# Nanobody variants against ribosomal protein uL22

The target was the large ribosomal subunit protein uL22 from Fokinia.

Target sequence: MQNKIAVAKSAPIKTSAFKASLVLSLVRGLDVHAALLQLQFSRKKIAYDVHKLVRSAIANAEHNCNMDVDRLYISKILVNHAFYLKRFMPRAKGRANRIMKPFSRICLELSERQI

Starting nanobody, numbered sequentially: QVQLQESGGGLEQAGDSLRLSCAASGLPASTYSSGWFRQAPGKEREFVAYISASSGRTYYTNSVKGRFTISRDNAKNTVYLQMNSLKPEDTAVYYCARKRSGSYIIFEEYYHYWGQGTQVTVSS

In silico complex, binder last:
Amino acid sequence: MQNKIAVAKSAPIKTSAFKASLVLSLVRGLDVHAALLQLQFSRKKIAYDVHKLVRSAIANAEHNCNMDVDRLYISKILVNHAFYLKRFMPRAKGRANRIMKPFSRICLELSERQI
Amino acid sequence: QVQLQESGGGLEQAGDSLRLSCAASGLPASTYSSGWFRQAPGKEREFVAYISASSGRTYYTNSVKGRFTISRDNAKNTVYLQMNSLKPEDTAVYYCARKRSGSYIIFEEYYHYWGQGTQVTVSS
Repeated sequence: MQNKIAVAKSAPIKTSAFKASLVLSLVRGLDVHAALLQLQFSRKKIAYDVHKLVRSAIANAEHNCNMDVDRLYISKILVNHAFYLKRFMPRAKGRANRIMKPFSRICLELSERQI
Repeated sequence: QVQLQESGGGLEQAGDSLRLSCAASGLPASTYSSGWFRQAPGKEREFVAYISASSGRTYYTNSVKGRFTISRDNAKNTVYLQMNSLKPEDTAVYYCARKRSGSYIIFEEYYHYWGQGTQVTVSS
């Protein structure tokens, strides 16, 4: 019997993989409704991006996979480094600072709970 | 004709309990998921509780978790909100609402059927 899954992948998000993984640990394995409630009240900036990604995965599950949203849970989350955005800013005369801004990708999977 | 009617509101003291009922004609509670929302004076209507038609799972906003319990009686097509340990902050007009099963349980725009509301007032 093939279990349905719904997948959503984010665009690159301005965050380190480590910072993202801390927020994601809070929602891994939760029912989608519980996860959205937790993300709604989080003060972390990344929680907004994760909330959008979960909503995208739910829409995919509902419209493309005909899954029952009330049975969906977050079965898998992966975070990978995407790239750095390099910046140079003049600071002192004749000197520039290099600033590295990390970006990460998040992929999550939704599964239905079985009876 | 689809109608939702809340009942059971009233004036209570802090720490008391109250049970709200939402009876419906049409929209079987076994197939339409139900939510409770509330609107305090001068505030936007906010999510309180949800019960899934298909799974029976319940979800609550943080401020009522552990104090409020949503339940249903499918034979009576009625959804209940048991409100224990009432606080003055719970003072609001309480609305029941129903939607087809689906996403976005906290967003009122996804609920297609609404009751008229019942006033709950909690004094200190």

All structures and binding outcomes here were computational predictions, and none was measured.

## Variant 1

The binder received R57Y, S101D and I105T. R57 in CDR2 had formed a salt bridge with target D31, while in CDR3, S101 hydrogen-bonded to target D70 and I105 lay against target H33. The variant was predicted to engage the target less tightly than the starting design, the best so far. It could not be placed reliably. Removing a charge pair and putting an acid beside D70 were plausible costs.

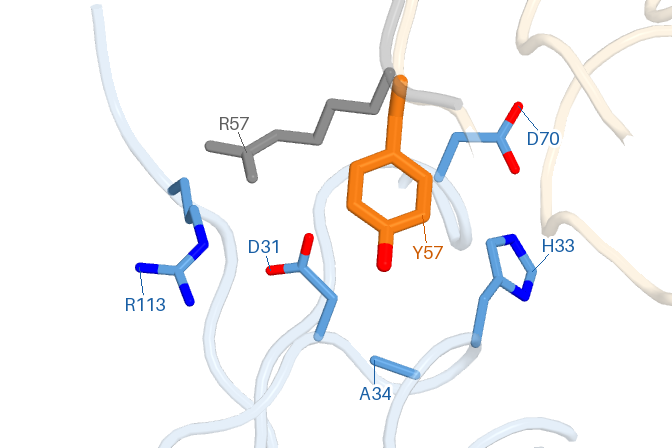
R57Y overlaid on the earlier pose near target D31 and R113, with the old side chain gray, the new one orange and target residues blue. Only one of the repeated predictions is pictured each time, with dashes for its possible hydrogen bonds; the text counts only contacts that most of the models share.

## Variant 2

S52M and S55T in CDR2 accompanied I105T. S52 had hydrogen-bonded to target D70, S55 grazed it, and I105 touched target H33. Against the best design so far, these mutations were predicted to leave a poorer binder. The pose was uncertain, but methionine could not have replaced the hydroxyl that S52 offered D70.

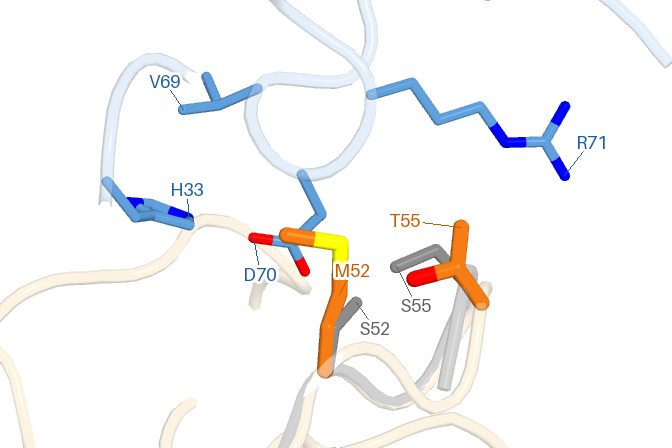
S52M and S55T overlaid on the earlier pose near target D70 and R71.

## Variant 3

Y59D and G102M came next. Y59 in CDR2 had hydrogen-bonded to target D31 and covered H33 and A34; G102 in CDR3 skimmed target H33, E62, V69 and D70. The variant was predicted to underperform the best design so far. No dependable pose emerged. Aspartate probably faced repulsion from D31, and methionine may have crowded the loop.

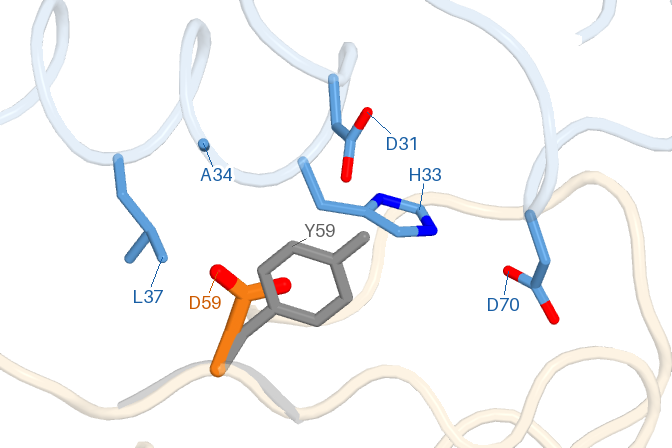
Y59D overlaid on the earlier pose near target D31, H33 and A34.

## Variant 4

I106L and H112D both fell in CDR3. I106 had rested on target L37 and Q40, while H112 had no steady contact. Predicted binding rose, making this the best design so far. L106 kept those contacts and added target L36; D112 made no lasting contact. Leucine, branching farther from the backbone, may have fitted this hydrophobic helix surface better, though neither mutation was tried alone.

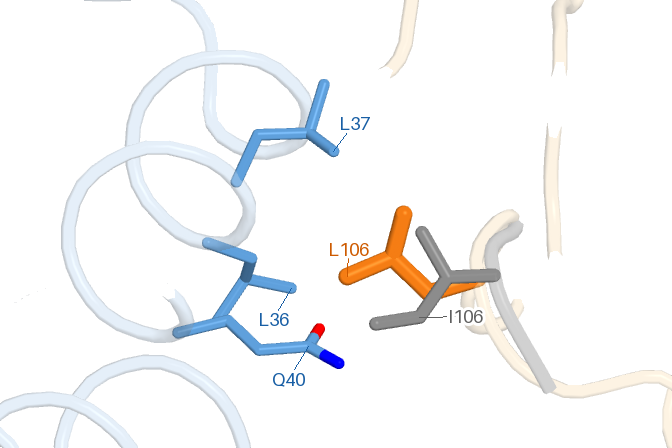
I106L beside target L36, L37 and Q40.

## Variant 5

This variant combined S54H, Y104F and I105T. S54 had hydrogen-bonded to target D68, Y104 leaned on target R55, and I105 on target H33. It was expected to bind far less tightly than the best design so far. Its placement was unreliable. Histidine may have been too large to reproduce the serine's bond, and threonine offered H33 less nonpolar surface.

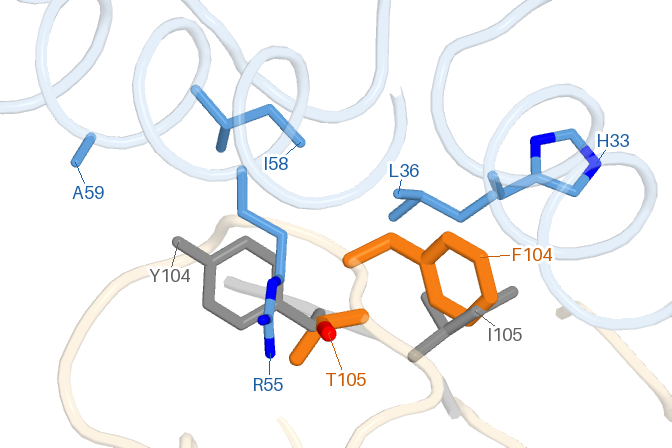
Y104F and I105T near target H33, R55 and I58.

## Variant 6

S101P, G102L and Y104N altered CDR3. S101 had by now hydrogen-bonded to target D68, G102 brushed target E62, V69 and D70, and Y104 met target R55. After these mutations, the binder likely bound much more loosely than the best design so far. The contacts were unresolved. Proline and leucine may have restricted the loop, while asparagine gave up the aromatic surface.

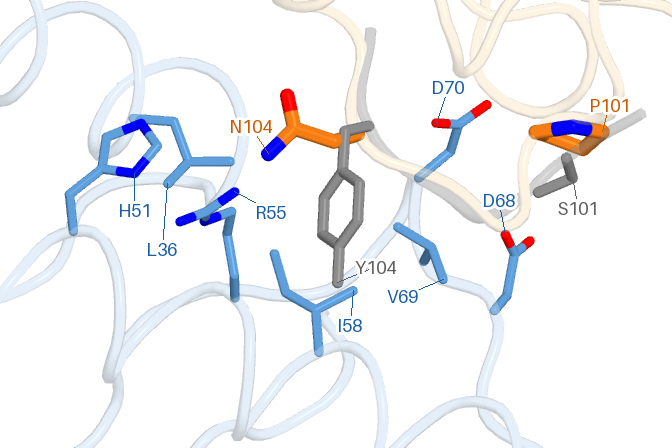
Y104N and S101P near target R55, I58, D68 and D70.

## Variant 7

S103R was paired with I105A. S103 had only grazed target H33, E62 and V69, and I105 lay against H33. The binder bearing both was predicted to engage the target less tightly than the best design so far. R103 made only glancing contacts, now including target D70, and A105 still touched H33. Y104 lost target R55 and L106 lost target Q40, suggesting an unhelpful shift of the loop.

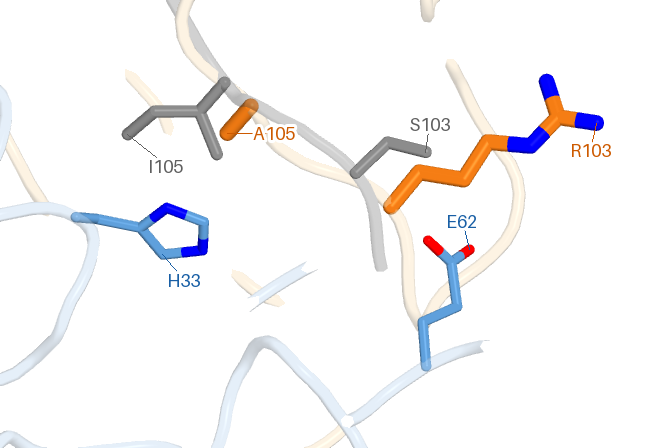
S103R and I105A near target H33 and E62.

## Variant 8

Here I105A came with T31R and S55T. T31 in CDR1 had no steady contact, S55 brushed target D70, and I105 touched target H33. Against the best design so far, the trio was predicted to yield a better binder, and all were carried forward.

T55 settled against target D70 and R71, A105 kept H33, and R31 found no stable partner. Elsewhere, F107 gained target H51 and R55, R57 left the like charge of target R113, and L106 lost target Q40. Threonine's extra methyl plausibly helped, but S55T and I105A had each appeared in a losing variant, so any benefit seemed to depend on accompanying mutations.

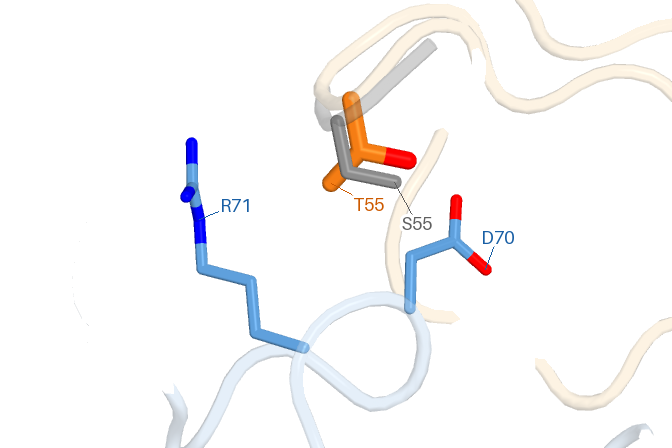
S55T beside target D70 and R71.

## Variant 9

The mutations were T55I, S101D and F107L. T55 had sat against target D70 and R71, S101 skimmed target D68 and D70, and F107 covered target H51 and R55. The variant was predicted to fall far short of the best design so far. No trustworthy pose was found. D101 again brought negative charge toward an acidic loop, and isoleucine may have suited charged neighbours poorly.

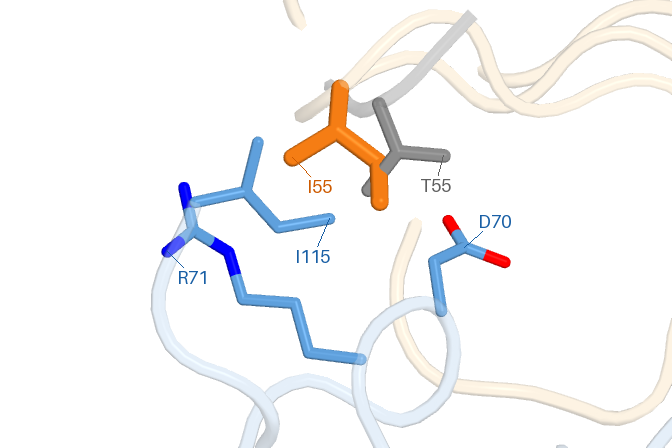
T55I near target D70 and R71.

## Variant 10

Y50Q and A53S in CDR2 joined Y104R. Y50 had touched target H33 and hydrogen-bonded to D70, A53 grazed D70, and Y104 now lay on target L36 and I58. Predicted binding dropped sharply from the best design so far. The geometry remained uncertain. Glutamine may have missed the bond to D70, and arginine was probably a poor partner for two aliphatic side chains.

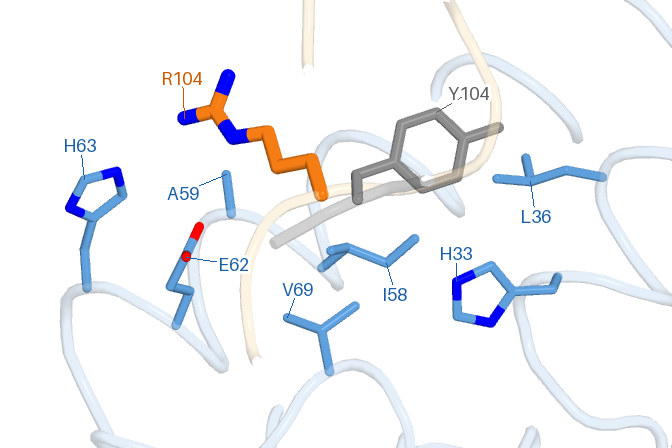
Y104R near target L36, I58 and E62.

## Variant 11

Y50E, G102P and F107L were introduced together. Y50 had contacted target H33 and D70, G102 brushed target E62, D68 and V69, and F107 met target H51 and R55. This variant was expected to bind much less tightly than the best design so far. It lacked a reliable pose. Glutamate likely swapped a hydrogen bond to D70 for repulsion, and proline may have distorted CDR3.

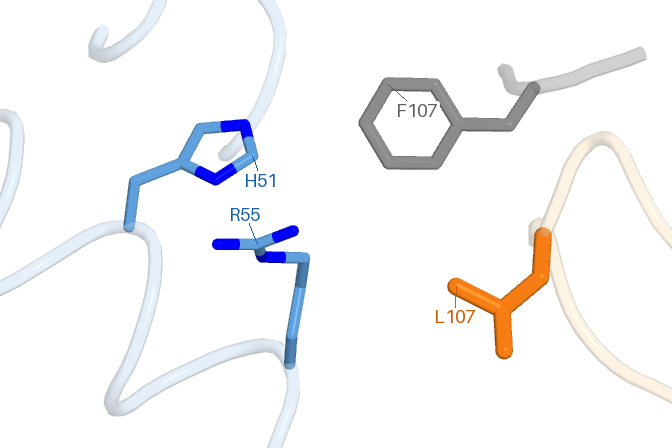
F107L overlaid on the earlier pose near target H51 and R55.

## Variant 12

G102P, A105S and L106P all changed CDR3. G102 had skimmed target E62, D68 and V69, A105 touched target H33, and L106 covered target L36 and L37. Afterwards, the binder likely held on far more loosely than the best design so far. Its position was unclear. The prolines plausibly reshaped the backbone while sacrificing leucine's hydrophobic contact.

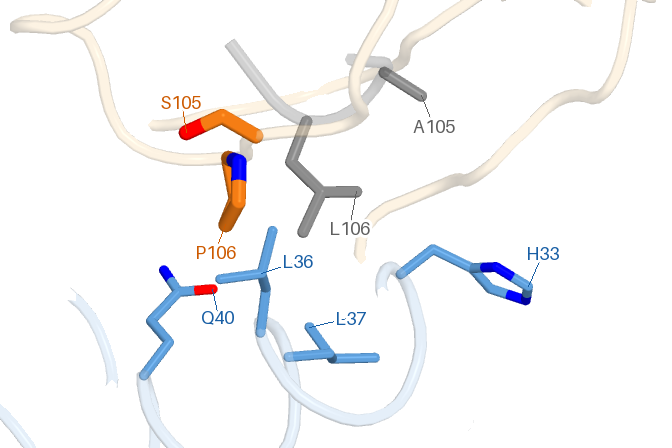
L106P and A105S near target H33, L36 and L37.

## Variant 13

This variant carried S54T, R57E and S103I. S54 had hydrogen-bonded to target D68, R57 paired with target D31, and S103 lightly touched target H33, E62, V69 and D70. It was predicted to engage the target far less tightly than the best design so far. Without a dependable pose, the clearest suspect was the charge reversal opposite D31.

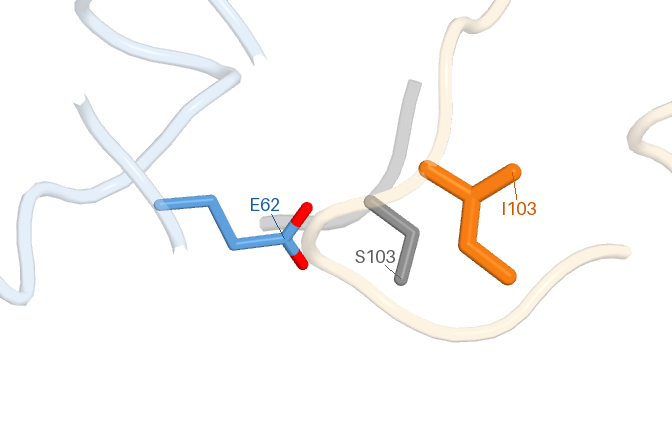
S103I near target E62.

## Variant 14

S54R, Y104N and L106K were combined. S54 had bonded to target D68, Y104 rested on target L36 and I58, and L106 on target L36 and L37. Against the best design so far, they were predicted to leave a much poorer binder. The new contacts could not be established. Polar and charged side chains probably served this hydrophobic patch badly.

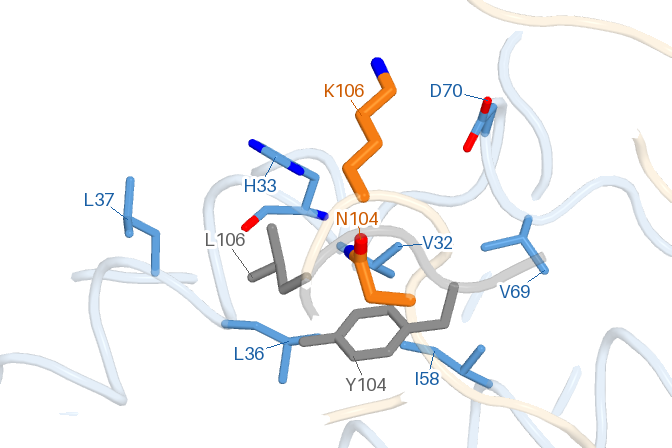
Y104N and L106K near target L36, L37 and I58.

## Variant 15

Y50A and S54M changed CDR2, where Y50 had hydrogen-bonded to target D70 and S54 to target D68. The variant was predicted to underperform the best design so far by a wide margin. No reliable pose resulted. Neither replacement carried a hydroxyl, which likely left the acidic loop short of hydrogen-bond donors.

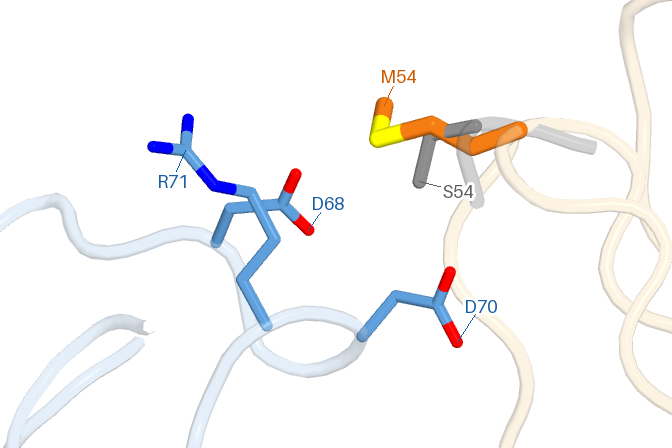
S54M near target D68, D70 and R71.

## Variant 16

A29S, S103R and F107G were made together. A29 in CDR1 had no steady contact, S103 grazed target H33, E62, V69 and D70, and F107 lay against target H51 and R55. Predicted binding rose, and this became the best design so far.

R103 still only brushed the target, and neither S29 nor G107 held a contact. However, the backbones of G102, Y104 and A105 gained hydrogen bonds to target V69, E62 and H33, respectively. Binder S33 lost its bond to target D70, and Y50 lost target H33. Glycine may have freed CDR3 to settle in a way leucine at 107 had not, with arginine complementing nearby acids. No mutation was isolated, and S103R had also appeared in a losing variant.

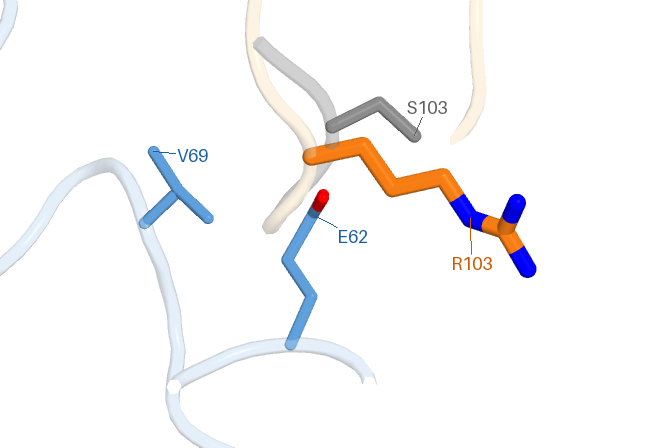
S103R near target E62 and V69.

## Variant 17

The mutations were R57S, A105G and L106I. R57 had paired with target D31, A105 touched and bonded to target H33, and L106 covered target H33, L36 and L37. The variant was expected to bind far less tightly than the best design so far. Its pose was doubtful. Serine could not form the salt bridge, glycine removed a contacting methyl, and isoleucine may have fitted less well.

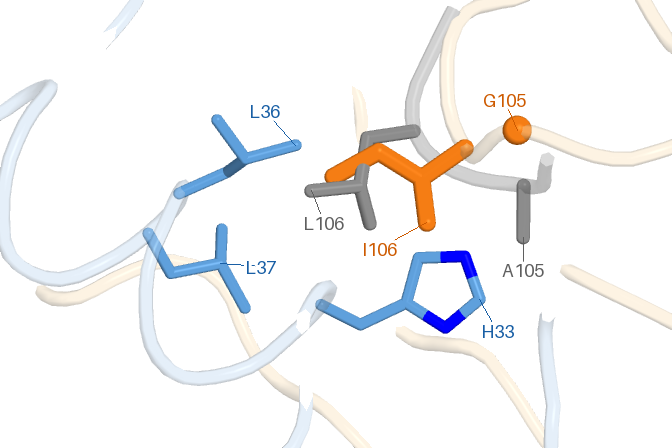
L106I and A105G overlaid on the earlier pose near target H33, L36 and L37.

## Variant 18

Y50S, R103K and L106F followed. Y50 had hydrogen-bonded to target D70, R103 skimmed target H33, E62, V69 and D70, and L106 sat on target H33, L36 and L37. After these mutations, the binder likely bound much more loosely than the best design so far. Placement was unreliable. Serine was probably too short to reach D70, and phenylalanine perhaps too bulky.

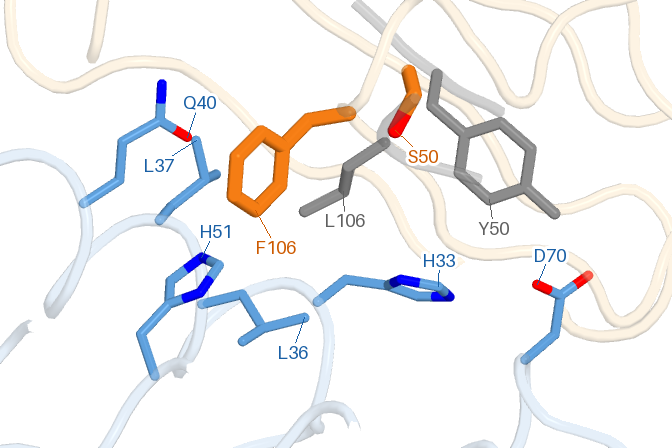
L106F and Y50S near target H33, L36, L37 and D70.

## Variant 19

T55N, R103A and L106N were combined. T55 had touched target D70 and R71, R103 grazed target E62 and its surroundings, and L106 covered target H33, L36 and L37. This binder was predicted to engage the target far less tightly than the best design so far. No credible pose emerged. Putting a polar amide against the target's leucines was one likely cost.

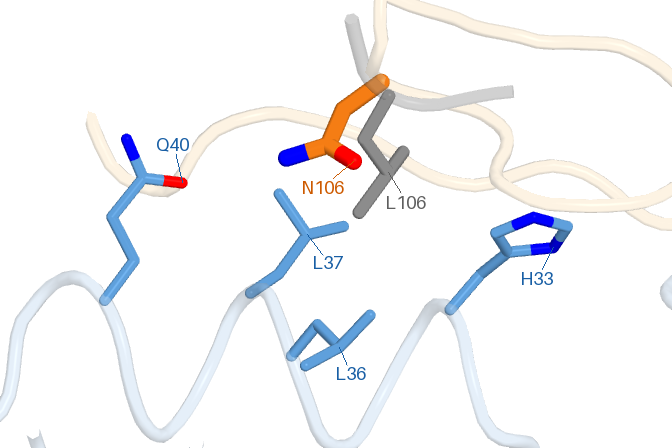
L106N overlaid on the earlier pose near target H33, L36 and L37.

## What the predictions favored

Variant 16 was the overall best, carrying A29S, T31R, S55T, S103R, I105A, I106L, F107G and H112D. It was predicted to bind far better than the start, with moderate confidence in its interface.

Final sequence: QVQLQESGGGLEQAGDSLRLSCAASGLPSSRYSSGWFRQAPGKEREFVAYISASTGRTYYTNSVKGRFTISRDNAKNTVYLQMNSLKPEDTAVYYCARKRSGRYALGEEYYDYWGQGTQVTVSS

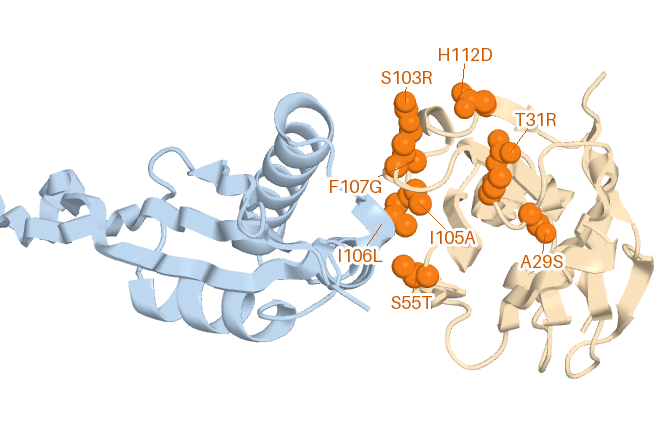
The final complex, with the target pale blue, the binder pale orange and side chains differing from the start as orange spheres.

Because mutations always came in groups, preferences at individual positions remained inferences. At the target's acidic sites, the predictions favored hydroxyls and positive charge: binder Y50 and S52 for D70, S54 for D68, and R57 and Y59 for D31. Compact T55 fitted against target D70 and R71.

On the target's helices, they favored nonpolar surface: binder Y104 against H33, L36, R55 and I58, A105 against H33, and L106 against H33, L36 and L37. Framework F47 and N62 touched target L37 and F41, and binder Y110 hydrogen-bonded to target R55. Glycine at 102 seemed to let the CDR3 backbone approach and bond to target V69 and D70.

The predictions disfavored acids at binder positions 50, 57, 59 and 101, larger residues at 52, 54 and 102, prolines in CDR3, and replacement of Y104 or L106, especially by smaller polar or charged side chains.